Engineer: The target is a PPM-type phosphatase domain-containing protein from Pirellulaceae, possibly just one domain of it.

Its sequence: MTPRKLESGSFVRTAVGHFVGGDLAIVQPHNDYLFLALVDVLGHGPQAYSTALDLEEVILGWKDKFDILTLMKALHEHQKQGRGAVISLCTIETLSGDVRYVGIGNATCRTMGEHPHHLLTREGVVGHTLRTPSVERMTLDQHDILLLYSDGVSSHFEMEEPFQLFFDPLDQVTRRVVEQFGRDHDDASCIAVRYA

The starting design, an 82-residue minibinder: RVTYTPPAQVAPNRAVQLGIDRRGNVREAAVINLETGDVLEADPALFQDAFSLPPDGDDPDAVVIALRVGRDDVELTRLRVR

Here is the predicted structure of the unmutated complex.
Amino acid sequence: MTPRKLESGSFVRTAVGHFVGGDLAIVQPHNDYLFLALVDVLGHGPQAYSTALDLEEVILGWKDKFDILTLMKALHEHQKQGRGAVISLCTIETLSGDVRYVGIGNATCRTMGEHPHHLLTREGVVGHTLRTPSVERMTLDQHDILLLYSDGVSSHFEMEEPFQLFFDPLDQVTRRVVEQFGRDHDDASCIAVRYA
Amino acid sequence: RVTYTPPAQVAPNRAVQLGIDRRGNVREAAVINLETGDVLEADPALFQDAFSLPPDGDDPDAVVIALRVGRDDVELTRLRVR
Repeated sequence: MTPRKLESGSFVRTAVGHFVGGDLAIVQPHNDYLFLALVDVLGHGPQAYSTALDLEEVILGWKDKFDILTLMKALHEHQKQGRGAVISLCTIETLSGDVRYVGIGNATCRTMGEHPHHLLTREGVVGHTLRTPSVERMTLDQHDILLLYSDGVSSHFEMEEPFQLFFDPLDQVTRRVVEQFGRDHDDASCIAVRYA
Repeated sequence: RVTYTPPAQVAPNRAVQLGIDRRGNVREAAVINLETGDVLEADPALFQDAFSLPPDGDDPDAVVIALRVGRDDVELTRLRVR
């Protein structure tokens, strides 16, 4: 039996005219799964950047990243007196392609392939307003692409050559998504995963 | 303790890099000539509540910083690195 492979890429761009931003993309492989986090701290500038680094430290230091619901609740407690952020957490099991997703705010998580699917993001702000989160689930088919992107990427995003998504290196794909469809006035970020 | 940002390209051959502490205060600022590698150490206060403007077509080597100094007011500063 040949195990399936998860390929990944990410790209983060700061809002035009700003020197730093509060968007953060984490892609972290583990033995049995791939962990994803997309963080969009409220506001711009050095304070948003500093908050993003604090959140990164909590996420990277968290021991059981497979339990994304508990991690999301911990991030909410961390930010209760803070600036606040919209956050999406996702795991993808390497062998099965099983996806678990918890998103708070306004990021988009969707798949592309023969049976495209959207994973729902709940309204809210981590640190301020957290409705009872629940885990969204699906299973990737072979060659599916999962995209996770911030609201800085246009909702009218459509790739003119979608077939090339399945073959191009994902660092290039995510860069193109952000550069072509990212709004200038907002930080923009994208993570992509291919189930090969 | 200070974390250094990725350089932000603000003009065709110029970038800004900041050193930011854990409270979000800008402690260090540099304007980098991407052609030569030369660095101008700039006043970090210029970058705390600021944004870059596009370079003037007559002066493409200048980095133009708009610092918020009041509710509706900004101060413009032009920084050059040779």

Where is the site?

Analyst: It spans a target loop that includes Gly17, His18, Phe19 and Val20, and a helical stretch from Pro46 to Glu57. Binder residues Ala8, Val10, Val16, Leu18, Phe47, Ser52 and Ile65 surround the target's Phe19, while binder Ile20 rests against the target's Val20, Pro46 and Tyr49. All structures and outcomes here are computed predictions, untested by experiment.

Engineer: The first round is A8L+F47Q+F51W. What happens?

Analyst: Binder Ala8 and Phe47 sit against the target's Phe19, and binder Phe51 grazes that ring and Gly17. The combination is expected to reduce affinity sharply, and the binder has no reliable placement. Polar glutamine may be a poor partner for Phe19, but the three changes cannot be separated.

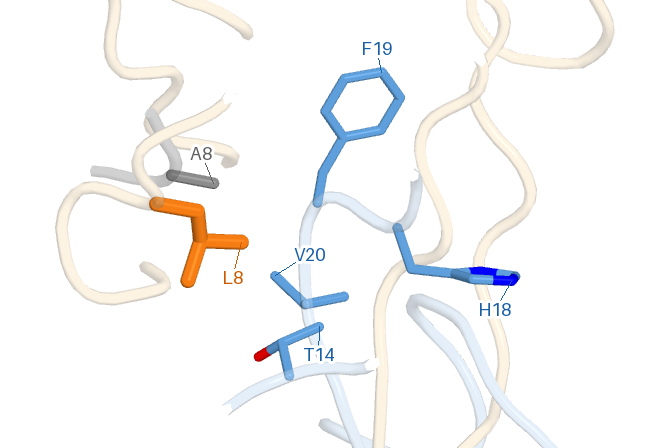
A8L, overlaid on the earlier pose, with the old side chain gray, the new one orange and target Thr14, His18, Phe19 and Val20 blue. Throughout, dashed lines are the polar contacts of just the one model drawn; the description keeps to bonds found in a majority of the models.

Engineer: What about R23S?

Analyst: Binder Arg23, in a loop, only brushes the target's Gln47 and Ser50. Predicted affinity is about unchanged, so the starting design stays. Serine makes the same faint contacts, suggesting that the arginine contributes little.

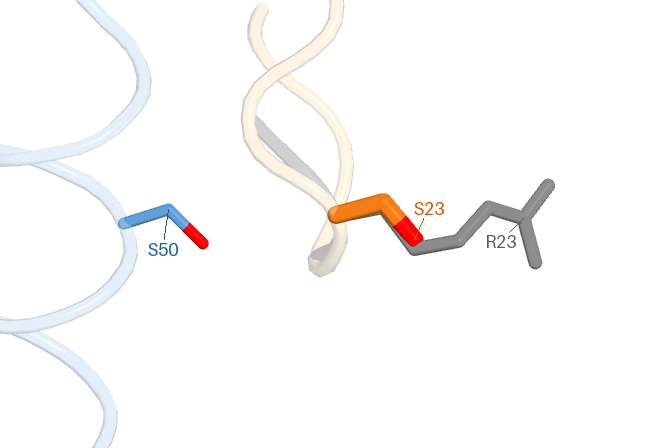
R23S beside target Ser50.

Engineer: And D21E+R22K+F47Y+F51M?

Analyst: Binder Arg22 forms salt bridges with the target's Asp54 and Glu57 and a backbone hydrogen bond to Ser50, which binder Asp21 grazes. Binder Phe47 meets the target's Phe19, with Phe51 at the fringe. A large reduction in affinity is expected, with no dependable complex. The swaps look mild, but lysine lacks arginine's broad hydrogen-bonding head, and tyrosine brings a hydroxyl to a nonpolar contact. Either could matter.

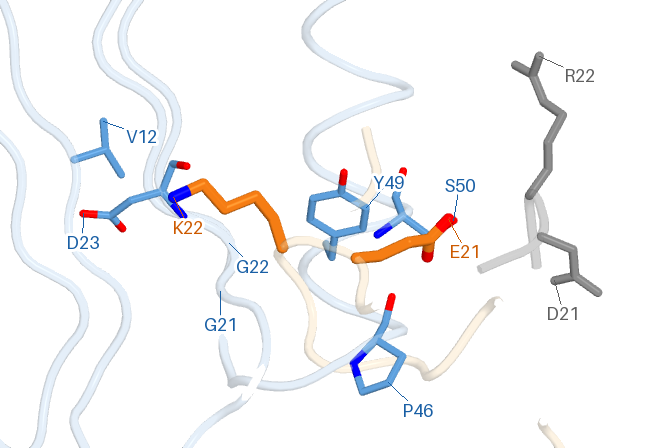
R22K and D21E, overlaid on the earlier pose, with target residues including Pro46, Tyr49 and Ser50.

Engineer: How does L18F+R22T+A50V+S52D fare?

Analyst: Besides the salt-bridging Arg22, this replaces binder Leu18 and Ser52, both against the target's Phe19, and Ala50, which skims it. Ser52 also shares a backbone hydrogen bond with target Gly17. The set is expected to reduce affinity greatly, and the binder's position becomes uncertain. Threonine cannot form salt bridges, and larger side chains may crowd Phe19, though neither cause is isolated.

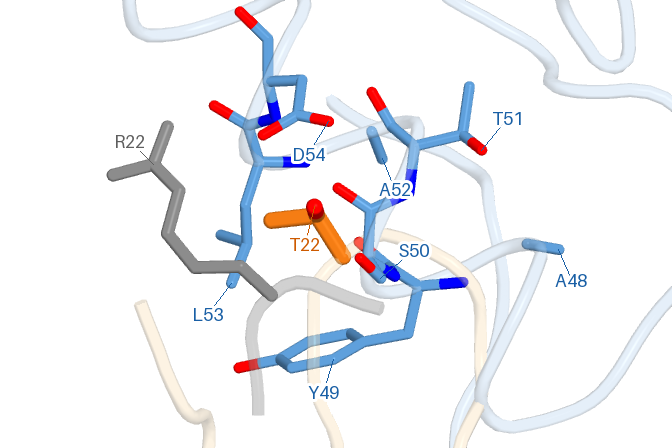
R22T, overlaid on the earlier pose, with target residues including Ser50, Leu53 and Asp54.

Engineer: What does T3W+V26W do?

Analyst: Thr3, on the binder's first strand, touches target Leu53, and Val26, in a binder loop, touches target Pro46. Expected affinity is much reduced. No trustworthy arrangement emerges, perhaps because one or both tryptophans are too bulky to lie against the helix.

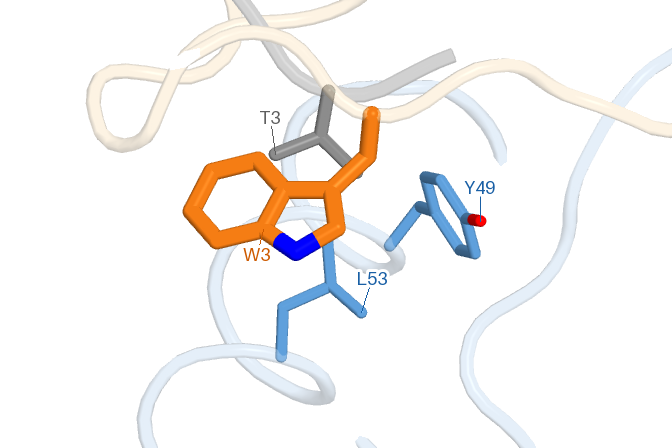
T3W with target Tyr49 and Leu53.

Engineer: And R23D?

Analyst: This reverses the charge of binder Arg23, at the edge of the target's Gln47 and Ser50. Affinity is expected to hold roughly steady, and the starting design remains the best so far. Those light contacts persist. Since arginine, serine and aspartate fare alike, charge seems unimportant here.

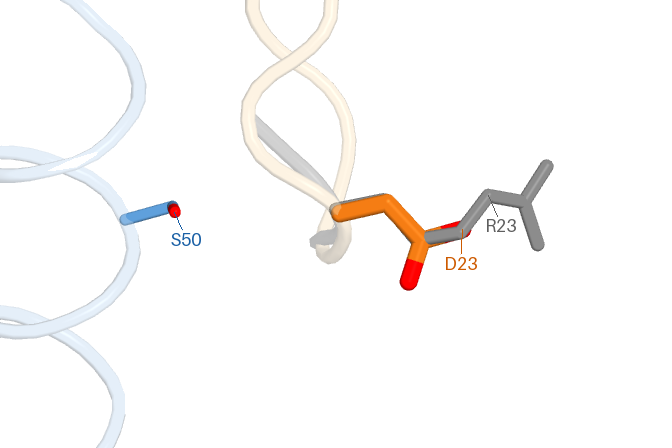
R23D beside target Ser50.

Engineer: Next is T5S+A8L+R23D+F51R.

Analyst: Binder Thr5 lies against the target's Val20 and Tyr49, and Ala8 against its Phe19, while binder Arg23 and Phe51 are peripheral. Together the changes are expected to enhance affinity, and all four carry forward.

Binder Arg51 now lies along target His18 and hydrogen-bonds to it. Leu8 keeps the Phe19 contact, Ser5 touches its partners more lightly, and Asp23 stays marginal. The new polar contact is a plausible source of the gain, though it is not tested alone. Leu8, also present in the first round, is evidently tolerated in this company.

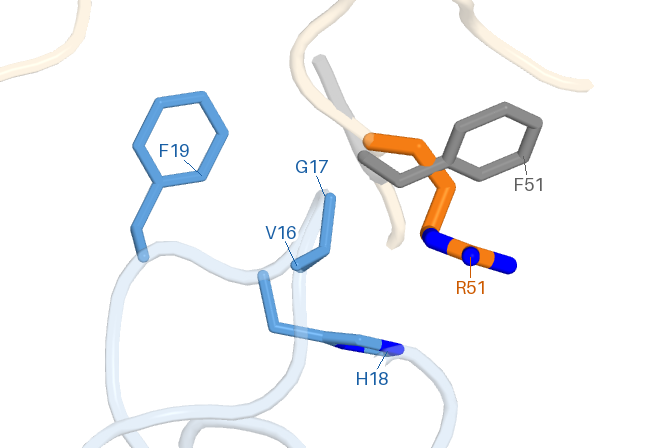
F51R with target Val16, Gly17, His18 and Phe19.

Engineer: On that design, what about L18Y+F47L+A50N?

Analyst: Binder Leu18 and Phe47 both press on the target's Phe19, and Ala50 grazes it and Gly17. This is expected to reduce affinity heavily, leaving no credible docking. Enlarging one wall of the pocket while shrinking another may spoil its fit around the ring.

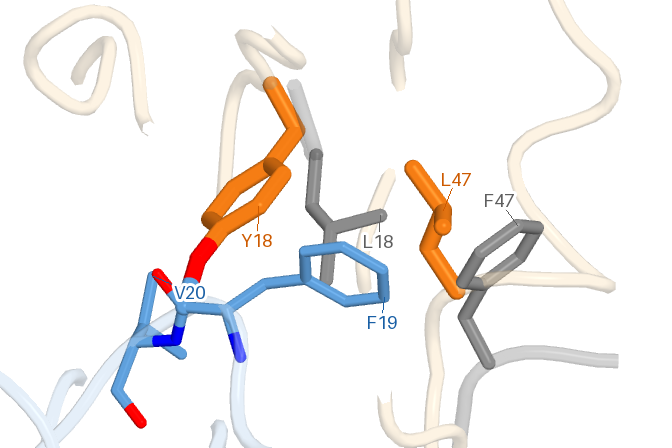
L18Y and F47L with target Phe19 and Val20.

Engineer: And D21G+A50Q?

Analyst: Both binder residues make only glancing contact, Asp21 with target Ser50 and Ala50 with target Gly17 and Phe19. The prediction is a steep reduction in affinity, without a settled binding mode. Such faint contacts do not explain it. Glycine might loosen the strand leading to Arg22, or glutamine might crowd the target loop.

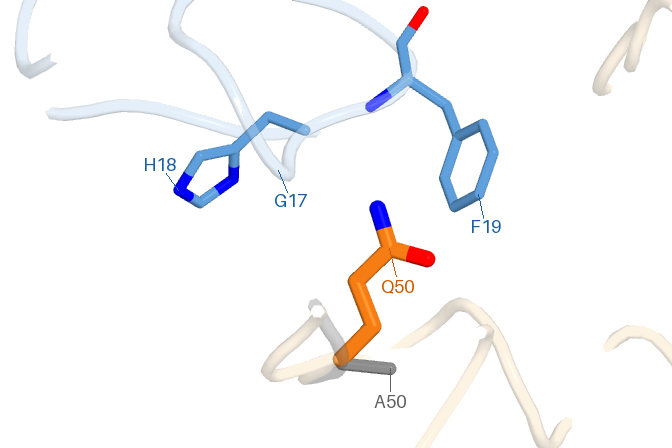
A50Q with target Gly17, His18 and Phe19.

Engineer: What comes of V26Y+F47Y+Q48L+R51Y?

Analyst: Binder Val26 meets target Pro46, Phe47 meets target Phe19, Gln48 brushes target Pro46 and Gln47, and Arg51 bonds to target His18. Affinity is expected to be greatly reduced, and the binder cannot be placed with any certainty. Losing the arginine's bond could contribute, as could added bulk at binder positions 26 and 47.

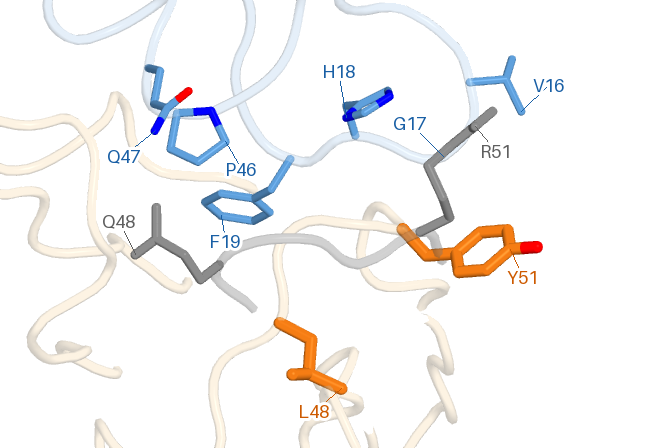
R51Y and Q48L with target residues including His18, Phe19, Pro46 and Gln47.

Engineer: What about A50G alone?

Analyst: Binder Ala50 sits in a loop, just within reach of the target's Gly17 and Phe19. Removing its methyl group is expected to enhance affinity, so this becomes the best design so far. Glycine makes the same slight contacts, which leaves the gain unexplained. Its backbone freedom may help neighbouring Arg51 and Ser52 settle against the target.

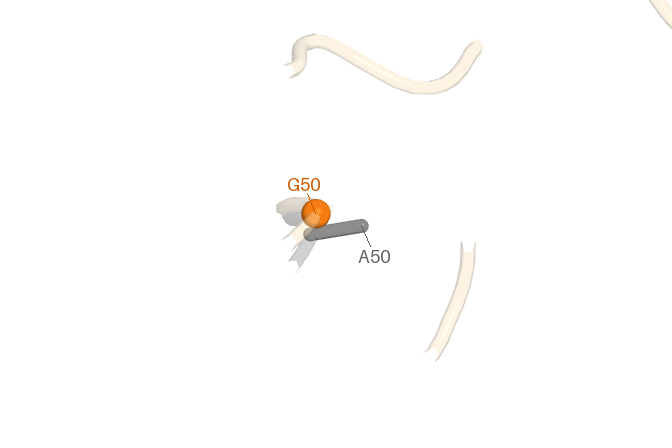
A50G, with no target residue near enough to draw.

Engineer: And Y4R?

Analyst: Tyr4, on the binder's first strand, only skims target Tyr49. The change is expected to reduce affinity severely and is set aside. Arginine still skims Tyr49, but contacts shift elsewhere. Binder Gly50 gains a backbone hydrogen bond with target Phe19, while Arg51 loses its bond to target His18 and Ser52 its packing against target Gly17. The harm may therefore be indirect.

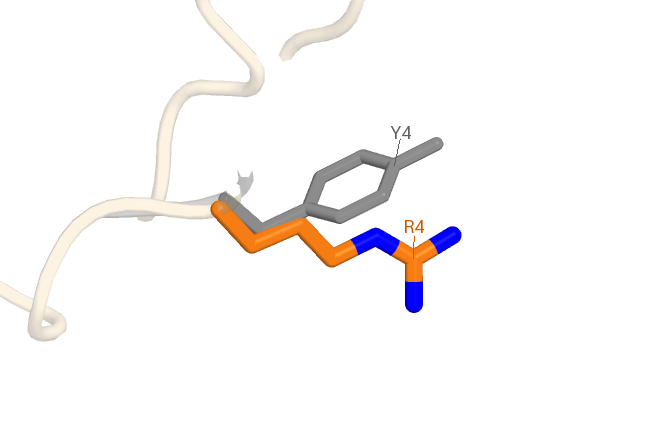
Y4R, with no target residue within drawing range.

Engineer: How about L67N+V74D?

Analyst: Binder Leu67 and Val74 lie on strands and have no lasting contact with the target. The pair is expected to enhance affinity and is kept. Neither polar replacement engages the target either, so the contacts offer no explanation. An effect on the binder's own fold is possible.

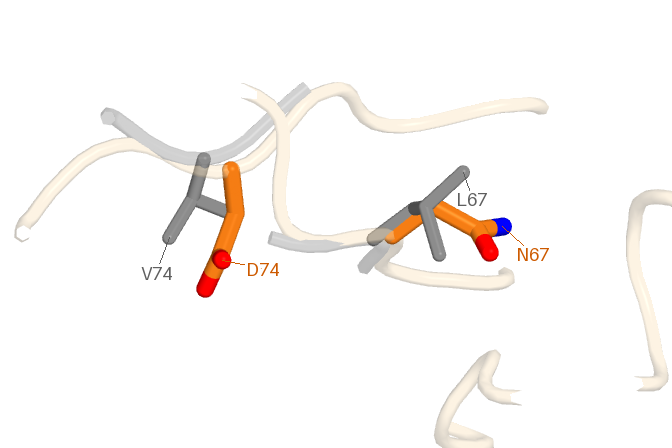
L67N and V74D, with no target residue close enough to show.

Engineer: Then T3L+V16I+G24L?

Analyst: Binder Thr3 touches target Leu53, binder Val16 touches target Phe19, and binder Gly24 by now makes a backbone hydrogen bond to target Ser50. A large reduction in affinity is predicted, with no well-defined complex. Glycine permits backbone angles that leucine resists, so that loop may be distorted, although the other changes could share the blame.

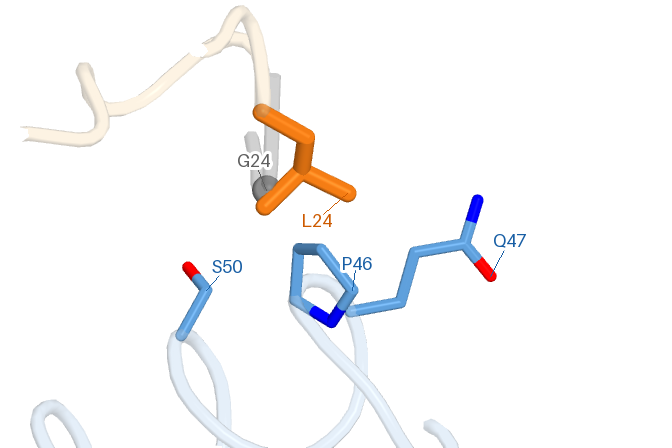
G24L with target Pro46, Gln47 and Ser50.

Engineer: What happens with Y4R+R14Q+I65V?

Analyst: Binder Tyr4 grazes target Tyr49, Arg14 has no steady target partner, and Ile65 lies against target Phe19. This round is expected to enhance affinity, and all three changes join the best design so far.

The smaller Val65 still meets Phe19, Arg4 remains peripheral, and Gln14 stays out of the interface. Y4R was very unfavorable alone, so its effect appears to depend on the surrounding sequence, which now also includes L67N+V74D. Valine may give the ring more room, but no single change can take the credit.

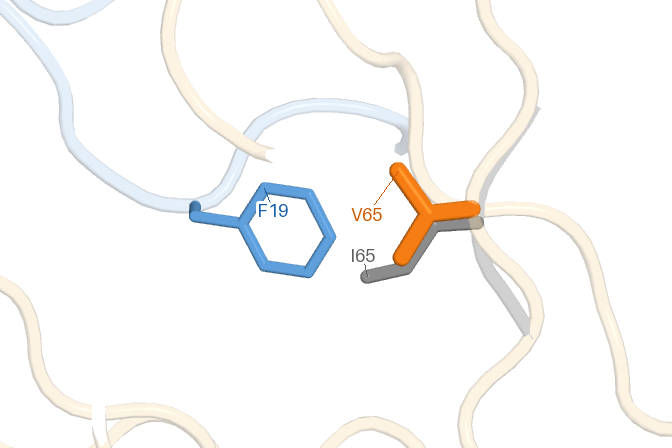
I65V with target Phe19.

Engineer: And L18I+R22K?

Analyst: At this point binder Leu18 only brushes the target's Phe19 and Val20, while Arg22 pairs with its Asp54 and Glu57. The changes are expected to reduce affinity and are not kept. Ile18 rests on Val20, Lys22 makes a backbone hydrogen bond to target Ser50, and binder Arg51 bonds to the backbone of target Val16. The salt bridges are gone, however, and their loss probably outweighs those gains.

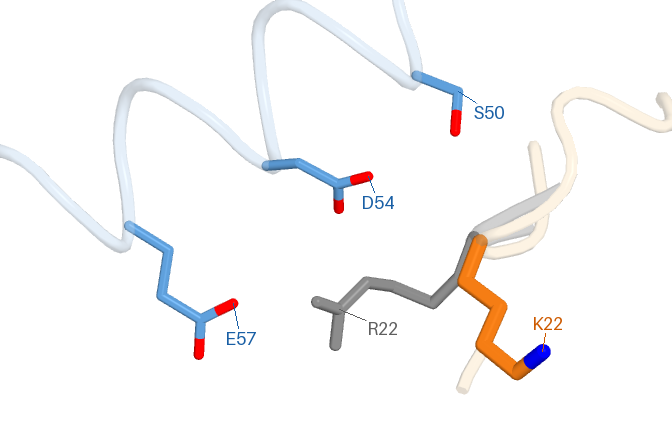
R22K with target Ser50, Asp54 and Glu57.

Engineer: Which design is best overall?

Analyst: The one carrying Y4R+T5S+A8L+R14Q+R23D+A50G+F51R+I65V+L67N+V74D. Its interface is confidently modelled, and its changes are expected to enhance affinity greatly over the start.

Its sequence: RVTRSPPLQVAPNQAVQLGIDRDGNVREAAVINLETGDVLEADPALFQDGRSLPPDGDDPDAVVVANRVGRDDDELTRLRVR

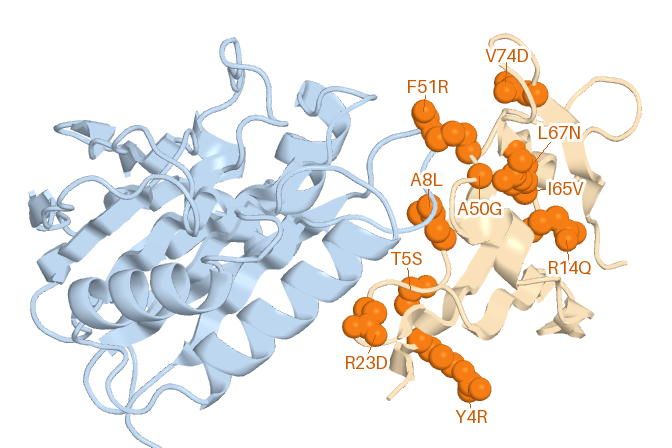
The final complex, with the target pale blue, the binder pale orange and side chains that differ from the start as orange spheres.

Engineer: So what does this target want from a binder?

Analyst: The predictions favor a mostly nonpolar pocket around the target's Phe19, built from binder Leu8, Val10, Val16, Phe47 and Val65. Beside it they favor a flexible Gly50, a long polar Arg51 that lies along target His18 and in the final design bonds to the backbone of target Gly17, and a small Ser52 whose backbone also pairs with Gly17.

Along the target helix, they favor binder Arg22 for Asp54 and Glu57, Gly24 for the backbone bond to Ser50, and modest side chains for packing: binder Thr3, Ser5, Ile20 and Val26. Binder position 23 tolerates either charge.

They disfavor replacing binder Arg22 or Phe47, even with similar residues, and putting aromatic rings at binder positions 3, 18 or 26. Those warnings all come from combined changes, so each is less certain for any one position.